# Side-chain changes in a nanobody against an HTH hxlR-type protein

The nanobody covers a mostly helical surface of an HTH hxlR-type domain-containing protein from Bacteroidota, where aromatic and aliphatic side chains lie beside arginines and an asparagine. Nothing here is measured: the structures are predicted, and each effect is judged by a model's score for the interface.

Target sequence, possibly a single domain of the protein: METSIQKVTSKGINLKDALPNASDYTECTKHLLPLMDTMDLLSGRWKFVILLALWFGGRMRFKEIQRNIPKITGKVLSKELKDLEEHGILTRTVYDTSPVSVVYELTTYGKTLDKVILALREWGVNHRKKVLSK

Starting nanobody: QVQLQESGGGLVQAGGSLRLSCAASGTTILFFDMGWYRQAPGKERELVAGITPRRETNYADSVKSRFTISRDNAKNTVYLQMNSLKPEDTAVYYCAAQAFFDPEELYWGQGTQVTVSS

A model of the two together, with the target as the first chain:
């Protein structure tokens, strides 16, 4: 893949088509939507920690995930897992065993967050050093 | 309080095997790099084997192919299987845990003695 410093100019924005109307603020901020969607997905106290648990732990049952995240309630964990499943980040698989076994696992798509996780770690470690060094 | 407790050390004949265990309490090891270090008398402590949260392993050249590190996150325990032991493996073996997202968060066990007789 070539450098990312090239601007997207193959089909220039026609300024005549960029109308100042009732939706101008929506159109003016739409270039931020990918980042805002990312922040919405990763926001909150629990989603990121749940992602990390599955990223490190692999396939896990509900109680295994809960055991590794101190203070999360079952109600909260259930809600967050459902949201991540609906975004295609993890799968929920029900096995016809006795008793029934429900297993959670990151999808191939969900695993692509690894570079985001590592970048946040790198920045966070350096930032913490800066703050604590005063 | 996070604590690491090693076990499984002892006296063994050269060529023999030992399995060390490190049980963690006060935290899950899921988010930790885990490792075994050793210190022989009069020598500096050296890394023997490490294992990341994603189970990537690394070994000192002197133990490669003879030692195997593994982790059991459900039991909150890390193991070191030591095969084909040599007298030069004689040392105190220490378990270490370093938080993946906070490298300054580092814990040590008290150590377990391994003695390999010729």

Numbering is sequential along each chain and follows no antibody scheme. At the start, the binder's CDR1 loop lies against target L52, A53, F56 and N68, and CDR2 against target W55 and F56. CDR3 extends from target L52 and F56 to I117, L118, R121, V125 and R128. Each variant is made from the current lead, initially the starting nanobody, and compared with it.

## F101D

Binder F101, in CDR3, rests against target L52, F56, I117 and R121. With aspartate in its place, the variant ranks far worse, and the model finds no reliable arrangement for the complex. A short, charged side chain is probably costly to bury among these largely nonpolar neighbors, even with an arginine nearby.

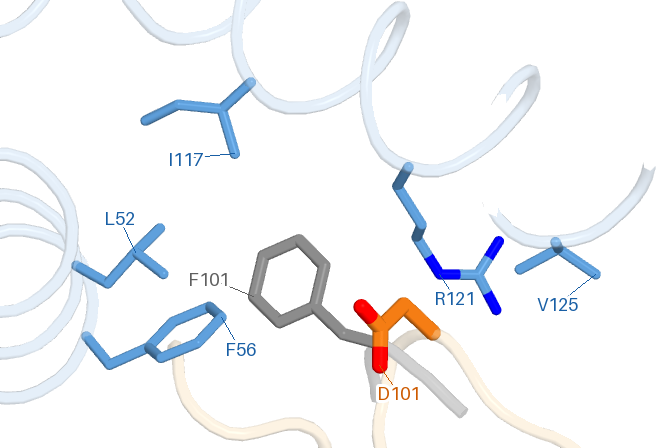
F101D is overlaid on the earlier pose near target L52, F56, I117, R121 and V125, with the old side chain gray, the new one orange and target residues blue. Throughout, dashed lines are the polar contacts of just the one model drawn; some don't hold up in repeat predictions, and the text doesn't count them.

## T28S

In CDR1, binder T28 touches target N68 and forms a hydrogen bond with it. Serine leaves the ranking essentially unchanged, and the lead keeps T28. Both interactions persist, suggesting that threonine's extra methyl group adds little.

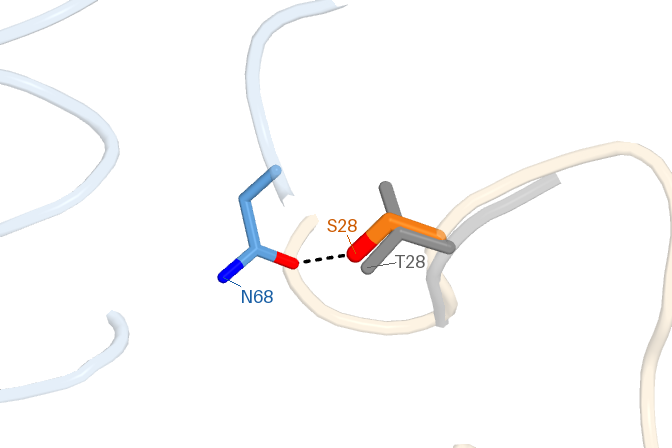
T28S is shown beside target N68.

## L30Q/F100L

Binder L30, in CDR1, contacts target A53, F56 and N68. Binder F100, in CDR3, lies against target F56, L118 and R121, and its backbone hydrogen-bonds to R121. The pair of changes is far inferior by the score, and the binder cannot be placed with confidence. A polar amide at 30 or the loss of the ring at 100 could each disrupt packing around target F56, but their effects cannot be separated.

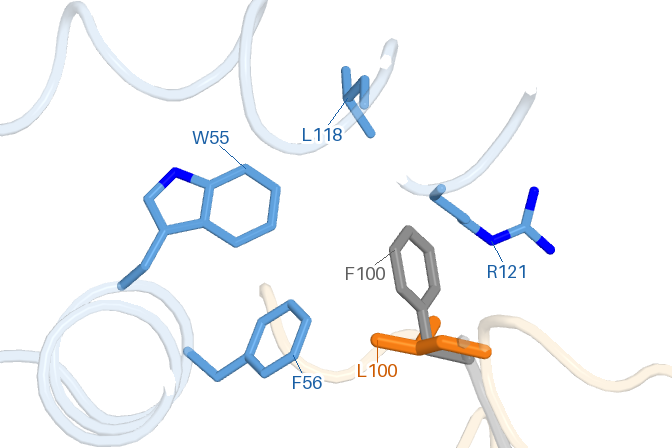
F100L is overlaid on the earlier pose with target W55, F56, L118 and R121.

## F31M/F100Y

The CDR1 ring of binder F31 meets target L52, A53 and F56, while binder F100 meets target F56, L118 and R121. This variant ranks worse, and its pose shifts. M31 keeps the same partners, whereas Y100 retains the backbone hydrogen bond but leaves target L118. Binder F101 also loses target F56, and binder T28 reaches target R67. The flexible methionine or the added hydroxyl may unsettle the nonpolar cluster.

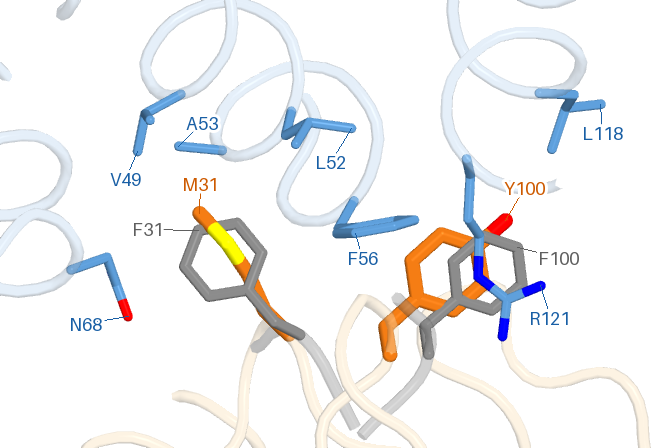
F31M/F100Y is shown with target V49, L52, A53, F56, N68, L118 and R121.

## F31W

Binder F31, adjoining target L52, A53 and F56, is now changed alone. Tryptophan is superior by the score, and this variant becomes the current lead. W31 keeps those contacts, extends to target V49 and hydrogen-bonds to the backbone of target N68. The indole likely suits this site because it offers both a broader nonpolar face and an NH donor, which phenylalanine lacks.

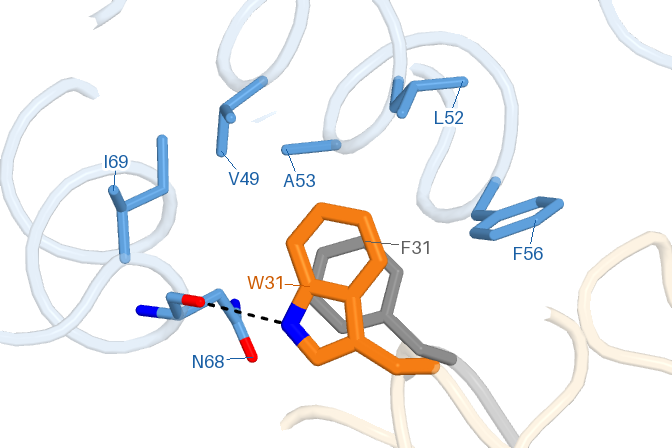
F31W is shown among target V49, L52, A53, F56, N68 and I69.

## F100W

Binder F100 sits against target F56, L118 and R121. The tryptophan variant ranks better, so W100 joins W31 in the current lead. The larger ring adds target W55 and I117 to its partners, and the backbone hydrogen bond to target R121 remains. Fuller coverage of the nonpolar surface plausibly explains the gain in this background.

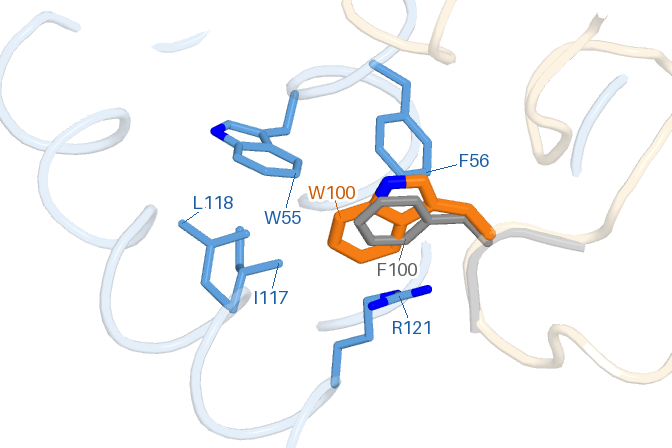
F100W is shown with target W55, F56, I117, L118 and R121.

## R54Y/R55L

In CDR2, binder R54 lies along target W55 and F56 and hydrogen-bonds to the W55 backbone. Binder R55 only grazes target F56 and G57. Together the changes rank worse.

Y54 contacts target W55, F56 and L118 without the hydrogen bond, and L55 has no persistent partner. Binder T28 loses its packing against target N68, binder W100 leaves target W55, and the salt bridge from binder D102 to target R128 disappears. Losing a polar anchor may loosen the wider interface, although either change could contribute.

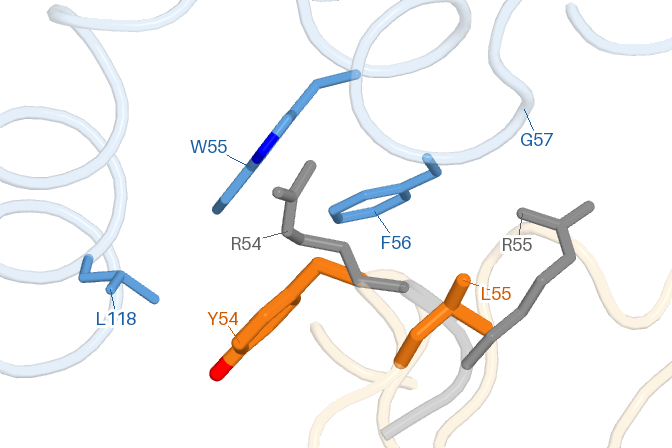
R54Y/R55L is shown near target W55, F56, G57 and L118.

## Q98E

Binder Q98, in CDR3, has no lasting contact with the target. The score hardly distinguishes glutamate from glutamine, and the change is not kept. E98 also stays clear of the target, so its charge presumably has nothing to pair with across the interface.

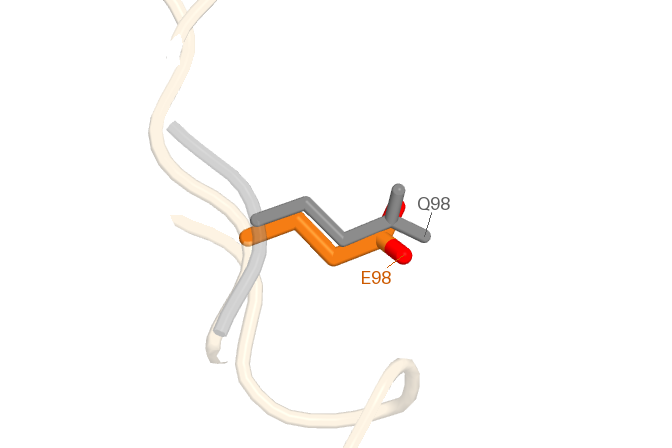
Q98E is shown with no target residue close enough to draw.

## F101L

In the current lead, binder F101 touches target L52, F56 and R121. Leucine ranks about level with it, and F101 stays. L101 retains only target L52, so the ring's other contacts appear dispensable here. Set beside F101D, this suggests that nonpolar character matters more than aromaticity at this position.

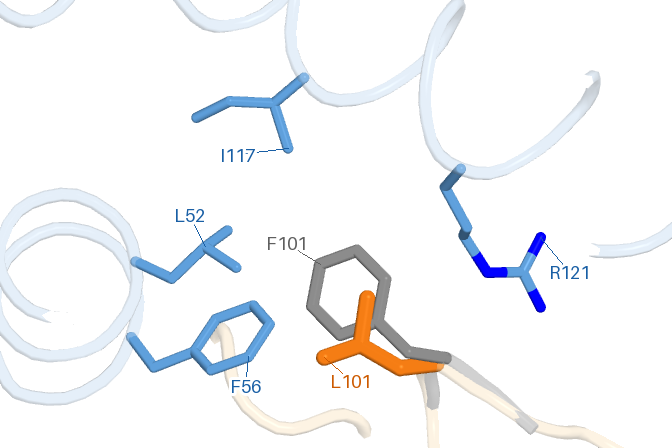
F101L is shown with target L52, F56, I117 and R121.

## R54I

This change replaces binder R54 alone, the residue that contacts target W55 and F56 and bonds to the W55 backbone. Isoleucine is inferior by the score. It still touches both aromatic residues, but its side chain cannot donate a hydrogen bond. Nonpolar contact apparently replaces only part of what arginine provides.

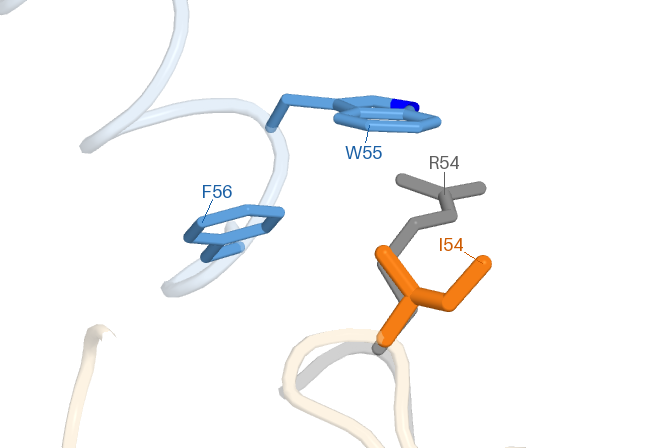
R54I is shown against target W55 and F56.

## R54P

Proline next replaces binder R54, with its packing on target W55 and F56 and its bond to the W55 backbone. The variant ranks worse. P54 keeps both neighbors without the bond, while binder W100 loses target W55 and binder D102 loses its salt bridge to target R128. As with isoleucine, the missing polar interaction is a likely cause, and proline may also constrain the loop.

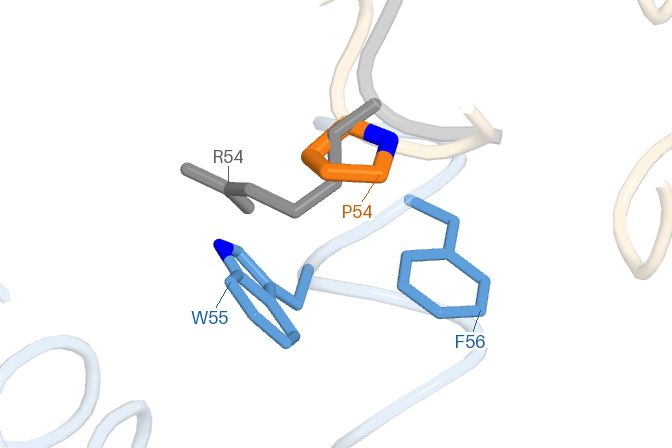
R54P is shown beside target W55 and F56.

## L30N/W100K

Binder L30 contacts target A53, F56 and N68, and binder W100 spans target W55, F56, I117, L118 and R121. By the score, this variant is far inferior, and no dependable pose emerges. Both changes put polar groups on a largely nonpolar patch, and lysine would bring positive charge near target R121. Either could account for the drop.

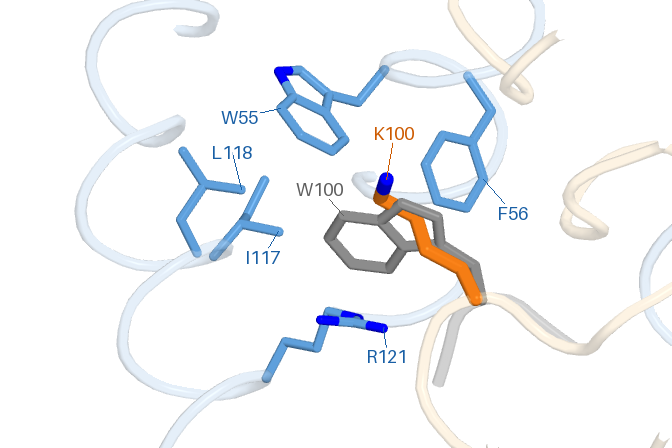
W100K is overlaid on the earlier pose among target W55, F56, I117, L118 and R121.

## T28R/D102N

Binder T28 contacts and hydrogen-bonds to target N68, while binder D102, in CDR3, forms a salt bridge with target R128. The combination ranks better and is carried forward as the current lead.

R28 preserves the interactions with target N68 and also lies against target R67, despite their like charges. N102 only brushes target R128, and binder F101 regains target I117. Added packing may outweigh the repulsion and the lost bridge, but the contacts do not clearly explain the gain, and neither change is tested alone.

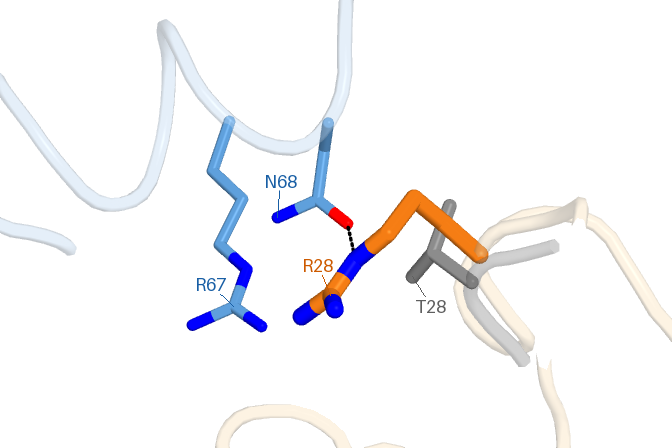
T28R is shown with target R67 and N68.

## P103T

Binder P103, in CDR3, rests on target V125. Threonine here ranks far worse. T103 leaves V125 and makes only glancing contact with target R121. Binder W100 trades target W55 and I117 for L52, which binder F101 loses. Proline's rigidity probably holds CDR3 in a shape that seats both aromatic side chains.

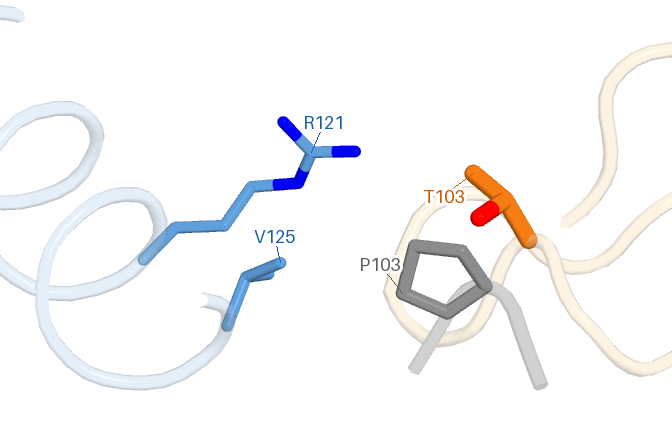
P103T is shown near target R121 and V125.

## W100F

This change restores phenylalanine at binder position 100, where tryptophan covers target W55, F56, I117, L118 and R121. The two rank about equally, and the lead keeps W100. F100 loses only I117 and retains the backbone hydrogen bond. Binder R54 exchanges its bond to the target W55 backbone for a salt bridge with target D114, which may compensate. Tryptophan's earlier advantage thus seems to depend on the surrounding sequence.

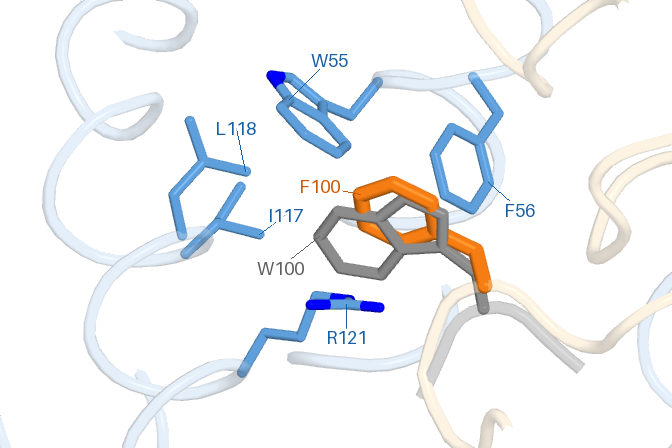
W100F is shown with target W55, F56, I117, L118 and R121.

## P53L/R55L

In CDR2, binder P53 sits against target F56, and binder R55 lightly touches target F56 and G57. The double change proves far inferior by the score. L53 still meets F56, but L55 makes no stable contact. Binder R54 loses its hydrogen bond, binder W100 leaves target W55, and binder F101 leaves target I117. An altered CDR2 shape could explain this, though the share of each change is unknown.

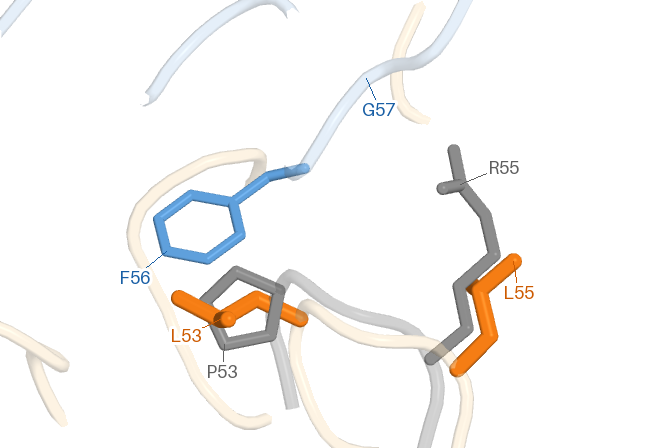
P53L/R55L is shown beside target F56 and G57.

## P53Y

Binder P53, which contacts target F56, is changed on its own. The tyrosine variant ranks far worse. Y53 reaches both target W55 and F56, but binder R54 no longer lies against either, and binder F101 loses target I117. The bulky ring probably displaces its neighbor while removing proline's restraint on the loop.

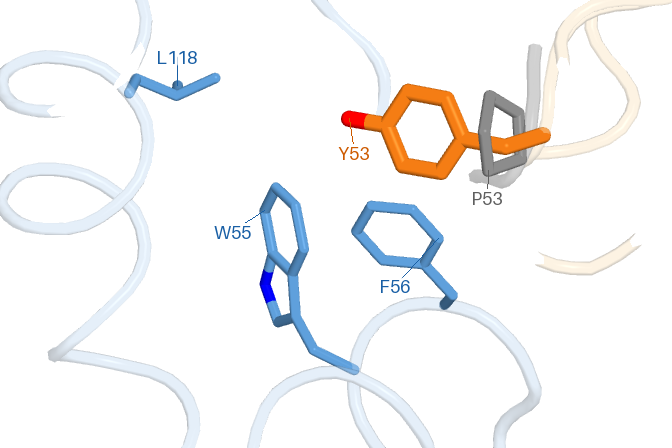
P53Y is shown with target W55, F56 and L118.

## The resulting design and the target's preferences

The best design overall carries T28R/F31W/F100W/D102N. It ranks far better than the start and has a confidently predicted interface, in which binder E104 forms a salt bridge with target R128.

Final nanobody: QVQLQESGGGLVQAGGSLRLSCAASGTRILWFDMGWYRQAPGKERELVAGITPRRETNYADSVKSRFTISRDNAKNTVYLQMNSLKPEDTAVYYCAAQAWFNPEELYWGQGTQVTVSS

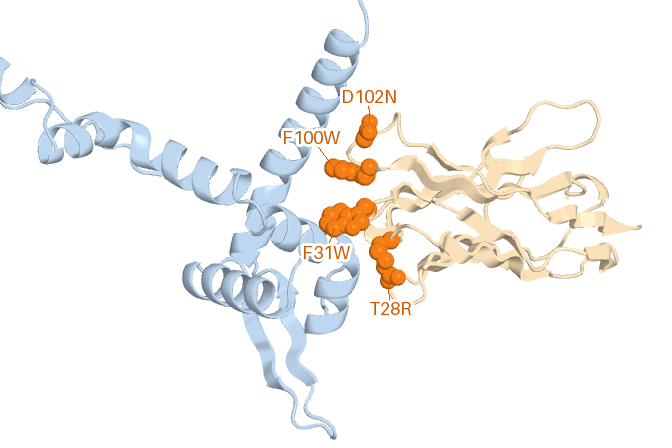
The final complex shows the target in pale blue, the binder in pale orange and the side chains that differ from the start as orange spheres.

The predictions favor a nonpolar cluster around target F56, formed by binder positions 30, 31, 53, 100 and 101. Tryptophan is preferred at 31, where it reaches target V49 and bonds to the N68 backbone. Position 100 accommodates tryptophan or phenylalanine, and 101 phenylalanine or leucine. Leucine is the supported choice at 30, although its replacements come only in double changes.

Around this core, the model favors arginine at binder position 54, which combines packing with a polar link to the target, and prolines at 53 and 103, which probably shape their loops. Position 28 accepts varied side chains that hydrogen-bond to target N68, and the salt bridge from 102 appears dispensable. The predictions argue against aspartate at 101, paired changes that make 30 polar while removing the ring at 100, nonpolar replacements at 54, and giving up either proline.